# Shaping a nanobody against a UPF0235 protein

The target is the UPF0235 protein HKL85_03185 from Actinomycetota: MHHEQITIGVHVHPGSRHPGVGGVHGSSLVVRVAPRAVDGAANEGVLLAIAQAFDLRRHEVNFMRVTRSREKVIQLRGDAAMLTKRFEELCGARD

The starting binder is a nanobody (VHH) of 112 residues: EVQLVESGGGLVQAGGSLRLSCVASGITLRRRATAWYRQPPGNERDWVATIVRDVTFYADSVKGRFTVSRDNAKNTLYLQMNSLEPEDTATYYCWDSRDDIWGQGTLVTVSS

Structure prediction before any mutation:
Amino acid sequence: MHHEQITIGVHVHPGSRHPGVGGVHGSSLVVRVAPRAVDGAANEGVLLAIAQAFDLRRHEVNFMRVTRSREKVIQLRGDAAMLTKRFEELCGARD
Amino acid sequence: EVQLVESGGGLVQAGGSLRLSCVASGITLRRRATAWYRQPPGNERDWVATIVRDVTFYADSVKGRFTVSRDNAKNTLYLQMNSLEPEDTATYYCWDSRDDIWGQGTLVTVSS
Repeated sequence: MHHEQITIGVHVHPGSRHPGVGGVHGSSLVVRVAPRAVDGAANEGVLLAIAQAFDLRRHEVNFMRVTRSREKVIQLRGDAAMLTKRFEELCGARD
Repeated sequence: EVQLVESGGGLVQAGGSLRLSCVASGITLRRRATAWYRQPPGNERDWVATIVRDVTFYADSVKGRFTVSRDNAKNTLYLQMNSLEPEDTATYYCWDSRDDIWGQGTLVTVSS
């Protein structure tokens, strides 16, 4: 059944020359995006990057609340086993 | 040989508590996504809780009542189940995501 969901913490690095998803900052998954974190383009970039990294559709990835903080809380909808396995892989990808 | 062995199941009255254990051998649980699932009688296996590194995730139906944890020194996954309801009756399995390995299960029966 794929109407499950998880909520993950994400630490955003805006203005990055090397966009990508991987590694940890504390317990948060690190997301690097090119846009600066001064408008909605950066927030959309984060959601698209996460959707791609978790192999989800864009509508399956949402902020739990929209903030200006680099620490974001993001809901992922999908199979919990697949999502948590992918979360582990991405957290360990850098270093 | 890789094994996951669950224990701690049994018969308990509604409102009661149980702690399940899952001892791993042949693999090290640290840094792995490891999870509890349950299969109610006559139904499909449902996700209960997962721990990845130090982050925990819960199905909505158990949030606030169940706690997943891991003891790295004992290579053991735990599920603390509080405020048990008859709907929690199921065989509980632990699961290791990397090797897609399941334990044999431990039966929990919650009576009204």

The site combines a target helix, running from Ala80 to Gly92, with strand residues that include Glu4, Ile6 and Ile8. Ile6, Ile8 and Phe87 offer a hydrophobic patch, while Glu88 puts a negative charge on the helix. The nanobody meets this surface with its three CDR loops and the framework residue Trp47. Numbering runs sequentially along each chain and follows no antibody scheme.

All structures and outcomes here come from a structural model, so they are plausible predictions that no experiment has checked. Each candidate makes one swap in the incumbent, the best design so far.

## The hydrophobic patch and Glu88

The binder's Phe57, in CDR2, rests against the target's Ile6, Ile8, Thr84 and Phe87. What follows from swapping Phe57 to Trp? Predicted affinity decreases sharply, and the starting design stays. The model cannot place this candidate with confidence, perhaps because the larger ring does not fit with the nanobody seated as it is.

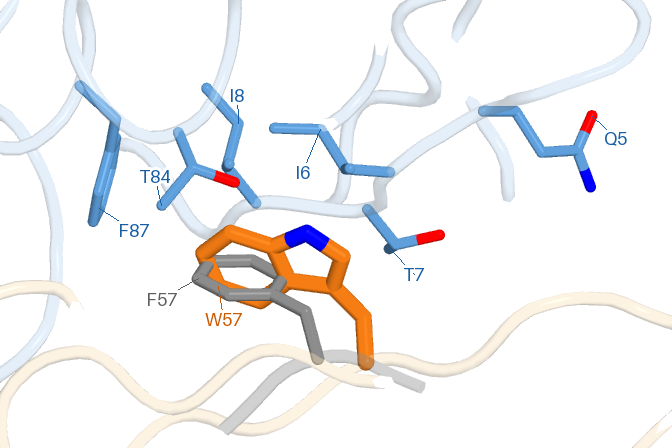
Phe57 to Trp, with the old side chain in gray, the new one in orange and target residues, including Ile6, Ile8, Thr84 and Phe87, in blue. These views use one predicted model apiece and draw its polar contacts as dashes; the description keeps to bonds found in a majority of the models.

In CDR3, Arg98 forms a salt bridge with the target's Glu88. How does Arg98 to Glu fare? It is a far poorer predicted binder, with no reliable bound arrangement. Reversing the charge probably turns an attraction into a repulsion between two carboxylates.

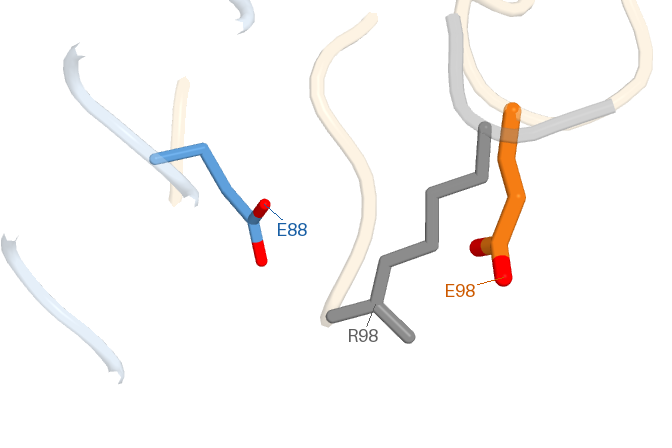
Arg98 to Glu, shown with the target's Glu88.

Val52, in CDR2, lies against the target's Phe87 and Glu88. What does Val52 to Lys do? The modelled interaction gets much weaker, and the binder's position becomes uncertain. Lysine could in principle pair with Glu88, but its long, charged side chain seems ill suited to a space that a compact valine fills.

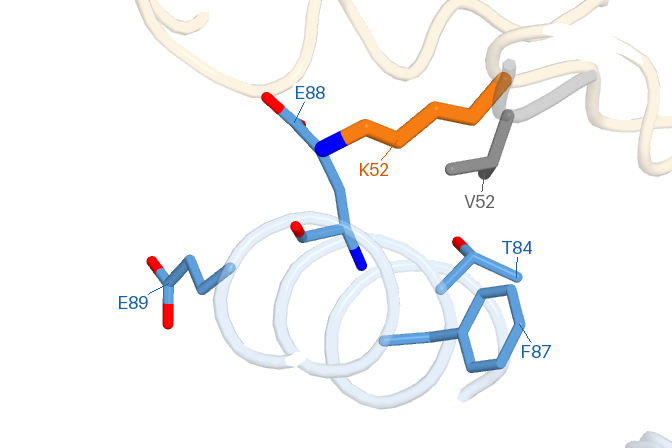
Val52 to Lys, laid onto the incumbent's pose near the target's Thr84, Phe87, Glu88 and Glu89.

Back at the ring that covers the target's Ile6, Ile8, Thr84 and Phe87, what about Phe57 to Tyr? This candidate is far less likely to bind, by the model, and yields no dependable complex. Tyrosine adds only a hydroxyl, which may end up in hydrophobic surroundings without a hydrogen-bond partner.

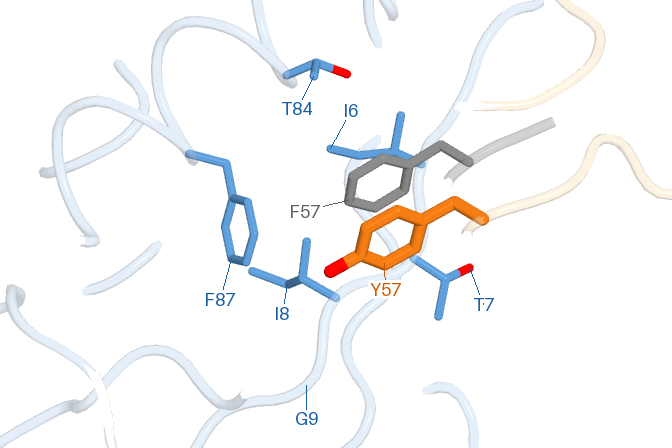
Phe57 to Tyr among target residues including Ile6, Ile8, Thr84 and Phe87.

## CDR3 and CDR2 around the helix

Asp99 sits in CDR3 and makes no consistent contact with the target. Does Asp99 to Leu matter? Predicted affinity increases, and this candidate becomes the incumbent. Leu99 has no lasting contact with the target either, so the contacts do not explain the gain.

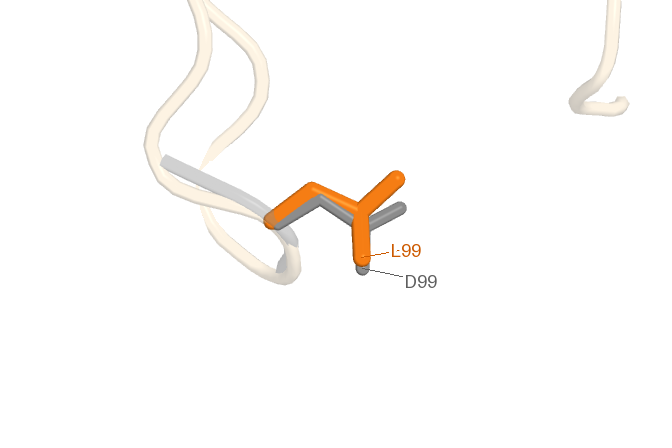
Asp99 to Leu, with no target residue close enough to draw.

Arg53, in CDR2, leans on the target's Cys91 near the end of the helix. What comes of Arg53 to Lys? The swap is predicted to weaken binding greatly, and the model loses confidence in the placement. Since the charge is unchanged, arginine's longer reach or its flat guanidinium group is probably what counts.

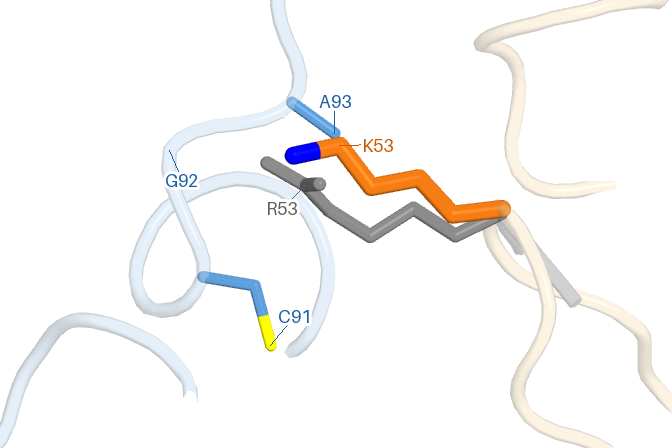
Arg53 to Lys beside the target's Cys91, Gly92 and Ala93.

Thr50, also in CDR2, touches the target's Thr84. How does the design respond to Thr50 to Leu? It becomes a much poorer predicted binder, lacking a well-defined position on the target. Leucine is bulkier and has no hydroxyl, so it may crowd the helix where a small polar group fits.

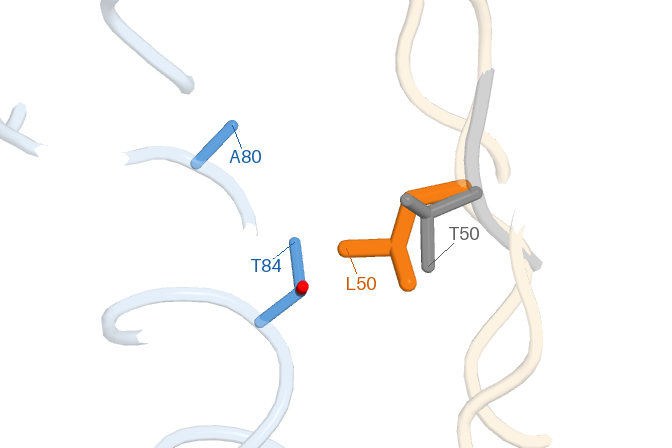
Thr50 to Leu, overlaid on the incumbent's pose with the target's Ala80 and Thr84.

The incumbent still pairs Arg98 with the target's Glu88. What happens with Arg98 to Lys? Predicted affinity decreases steeply. Lys98 holds no steady contact with the target, so the salt bridge is gone despite the retained charge. Together with the glutamate result, this suggests that the position needs arginine's length and hydrogen-bonding geometry as well as a positive charge.

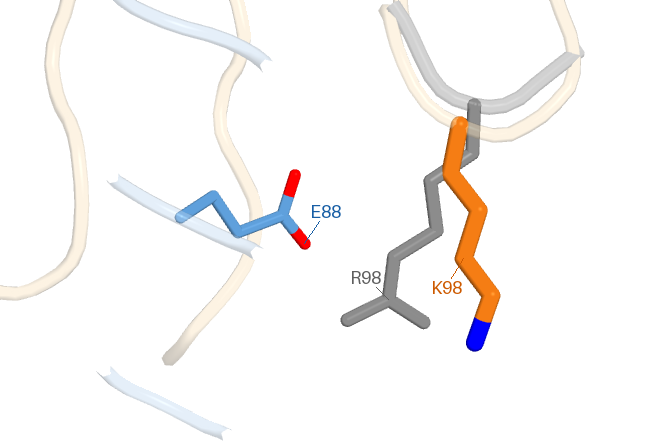
Arg98 to Lys, shown with the target's Glu88.

Val52 has the target's aromatic Phe87 as one neighbor and Glu88 as another. Where does Val52 to Phe lead? By the model, the candidate is much less likely to bind, and no convincing complex emerges. Aromatic rings can stack favorably, but there is probably too little room for one between this loop and the helix.

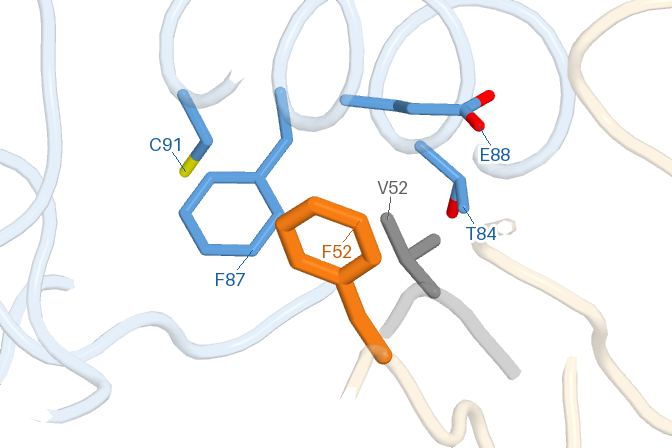
Val52 to Phe near the target's Thr84, Phe87, Glu88 and Cys91.

## CDR1 against the helix

Ala33, in CDR1, sits against the target's Glu88 and hydrogen-bonds to it through the binder's backbone. What is the effect of Ala33 to Ile? The modelled interaction gets far weaker, with no trustworthy placement. A branched side chain may hold the loop too far from the helix for that backbone bond to form.

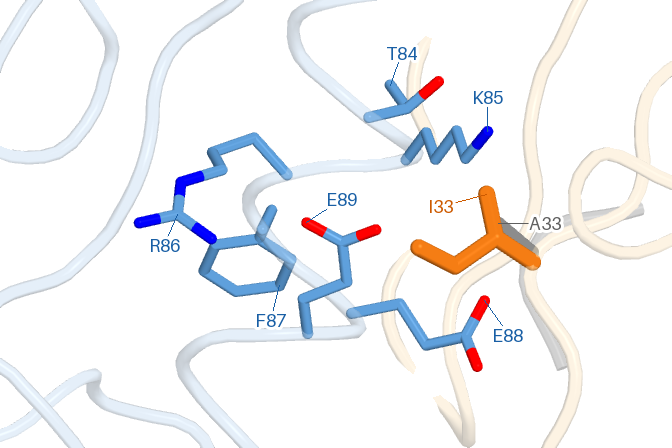
Ala33 to Ile, laid onto the incumbent's pose beside the target's Thr84 through Glu89.

Starting from the same alanine and its contacts with the target's Glu88, what is the effect of Ala33 to Gly? This is a better predicted binder, and the new incumbent carries Gly33 along with Leu99. Glycine keeps the backbone hydrogen bond but gives up the packing against Glu88.

Elsewhere, the binder's Tyr37 gains a hydrogen bond to the target's backbone at Ala81, and its Thr50 gains one to the target's Thr84. The binder's Trp47 now reaches the target's Ile6, while its Phe57 loses touch with Thr84. Removing a methyl group seems to let the nanobody settle differently, which would fit the idea that isoleucine crowds this spot.

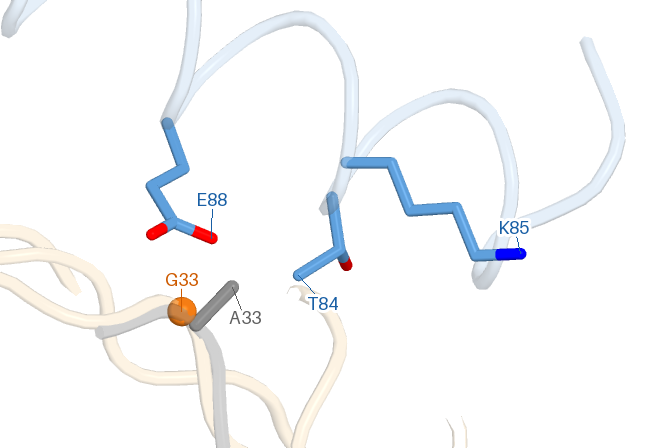
Ala33 to Gly with the target's Thr84, Lys85 and Glu88.

## Between strand and helix

Phe57 now contacts the target's Ile6, Ile8 and Phe87. What does Phe57 to Trp do in this incumbent? It is predicted to strengthen binding, and Trp57 is carried forward. The indole keeps those partners, extends to the target's Leu83 and Thr84, and hydrogen-bonds to the target's backbone at Thr7. A contact between the binder's Val55 and the target's Ser27 is lost.

The same swap does badly in the starting design, so its value depends on the rest of the binder. The shift that accompanies Gly33 may make room for the larger ring, although Leu99 is also present and no candidate separates their roles in accommodating it.

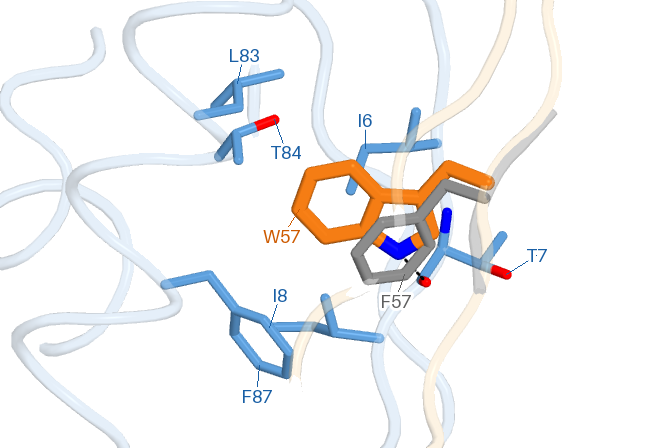
Phe57 to Trp with the target's Ile6, Thr7, Ile8, Leu83, Thr84 and Phe87.

Trp57 spans from the target's Ile6, Thr7 and Ile8 to its Leu83, Thr84 and Phe87. How does Trp57 to Arg compare? Predicted affinity decreases greatly, and the model settles on no clear binding mode. Arginine can donate hydrogen bonds too, but it would probably bury a charge in a largely hydrophobic patch.

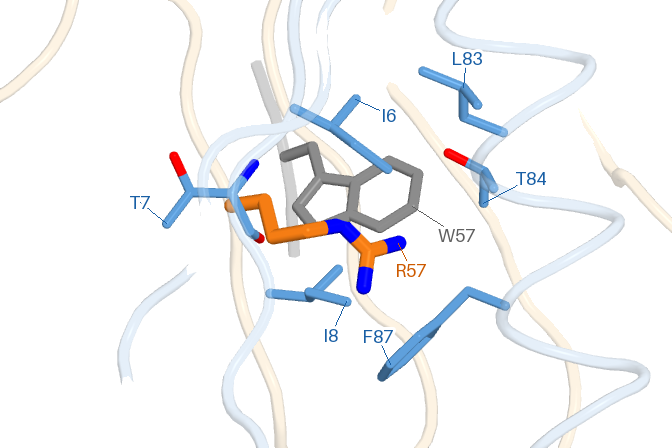
Trp57 to Arg among target residues including Ile6, Thr7, Ile8 and Phe87.

## CDR1 and CDR2 near Thr84 and Glu88

Thr34, in CDR1, only grazes the target's Thr84. What results from Thr34 to Glu? The candidate is a far poorer predicted binder and cannot be positioned reliably. So faint a contact does not explain the drop, though a long, charged side chain might disturb the nanobody's own structure at the base of the loop.

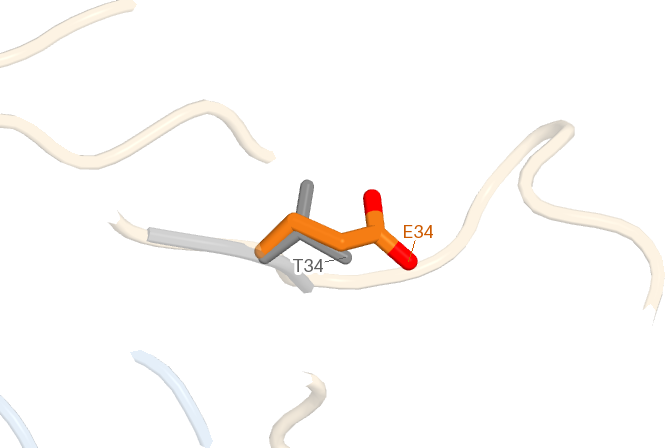
Thr34 to Glu, overlaid on the incumbent's pose, with no target residue near enough to draw.

Val52 still lies against the target's Phe87 and Glu88. With Gly33 and Trp57 in place, how does Val52 to Phe turn out? Once more the modelled interaction gets much weaker and the complex is uncertain. Whatever accommodates a larger ring at position 57 apparently does not extend to position 52.

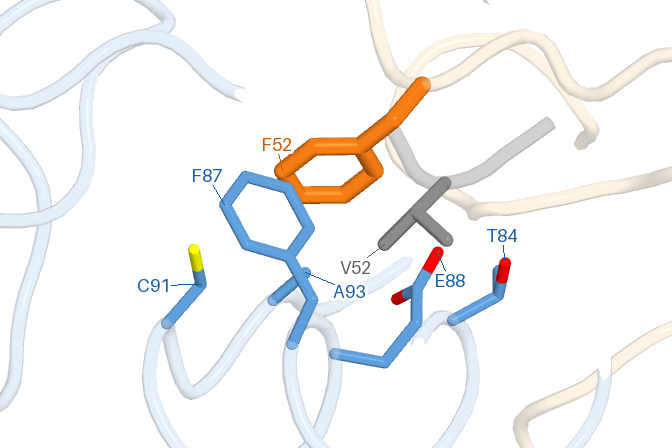
Val52 to Phe with target residues including Thr84, Phe87, Glu88 and Cys91.

At that same spot beside the target's Phe87 and Glu88, what about Val52 to Tyr? The swap is predicted to weaken binding severely, leaving no credible placement. Lysine, phenylalanine and tyrosine differ in chemistry but are all larger than valine, which points to size as the shared problem.

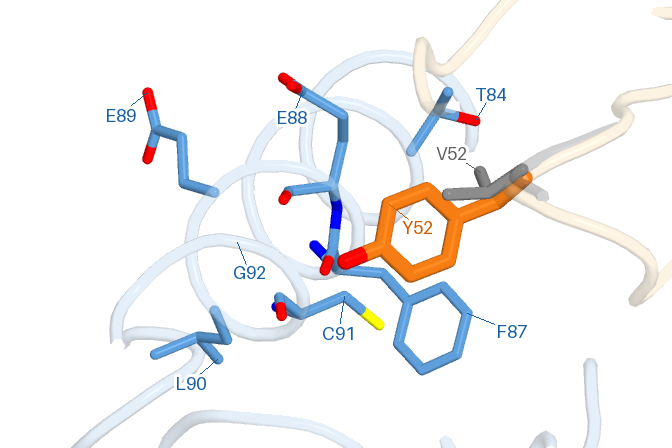
Val52 to Tyr, laid onto the incumbent's pose near target residues including Phe87, Glu88 and Cys91.

Arg32, in CDR1, makes only a glancing contact with the target's Glu88. What does Arg32 to Trp bring? This candidate is far less likely to bind, by the model, and its position is unresolved. The contacts offer little explanation, but the bulky ring may distort the loop, or the lost positive charge may matter near the target's Glu88 and Glu89.

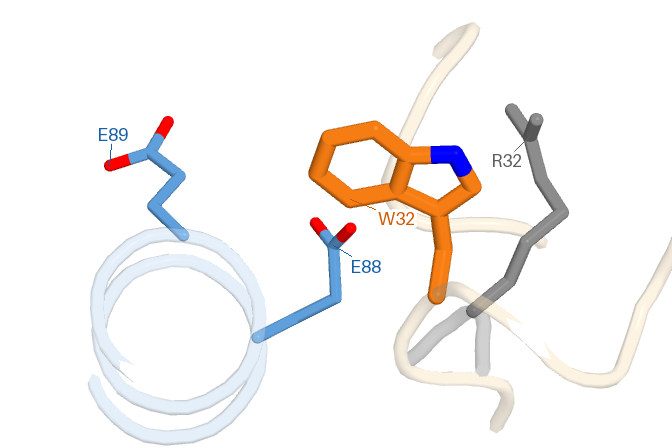
Arg32 to Trp, overlaid on the incumbent's pose with the target's Glu88 and Glu89.

## The whole interface

The best design combines Asp99 to Leu, Ala33 to Gly and Phe57 to Trp: EVQLVESGGGLVQAGGSLRLSCVASGITLRRRGTAWYRQPPGNERDWVATIVRDVTWYADSVKGRFTVSRDNAKNTLYLQMNSLEPEDTATYYCWDSRLDIWGQGTLVTVSS

It is a far better predicted binder than the starting design, and the model is confident in its interface. The binder's Arg31 and Arg53 form salt bridges with the target's Asp95, which are absent at the start and cannot be assigned to any one swap. The hydrogen bonds seen earlier from the binder's Gly33 and Tyr37 are not among the final contacts.

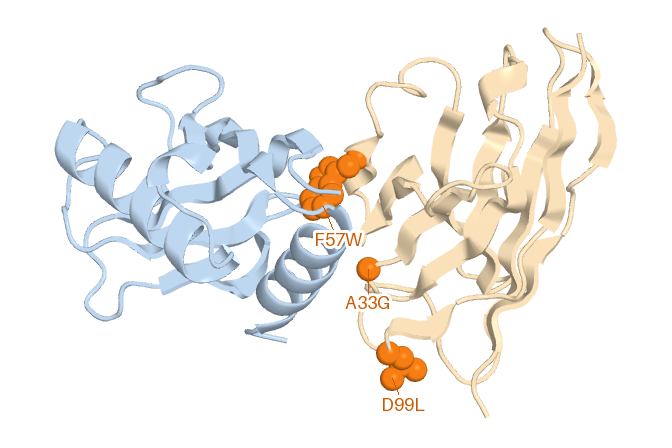
The final complex, with the target in pale blue, the binder in pale orange and the side chains that differ from the start as orange spheres.

The predictions favor an aromatic side chain at binder position 57, covering the target's Ile6, Ile8 and Phe87. Tryptophan does best once Gly33 and Leu99 are present, and it adds a hydrogen bond to the strand's backbone. The binder's Trp47, Val55, Trp95 and Ser97 supply further packing, though no swap tests them.

Against the helix, the model prefers small binder residues: glycine at 33, valine at 52, and threonine at 50, where it hydrogen-bonds to the target's Thr84. It favors arginine at 98 for the target's Glu88 and at 53 for its Cys91 and Asp95, and lysine substitutes at neither. Leucine is preferred to aspartate at 99, for reasons the contacts leave open.

The predictions argue against added bulk at binder positions 33, 50 and 52, against tyrosine or arginine at 57 in the settings tried, and against a negative charge at 98. They also advise care at Arg32 and Thr34, where a residue that scarcely meets the target can still be costly to replace.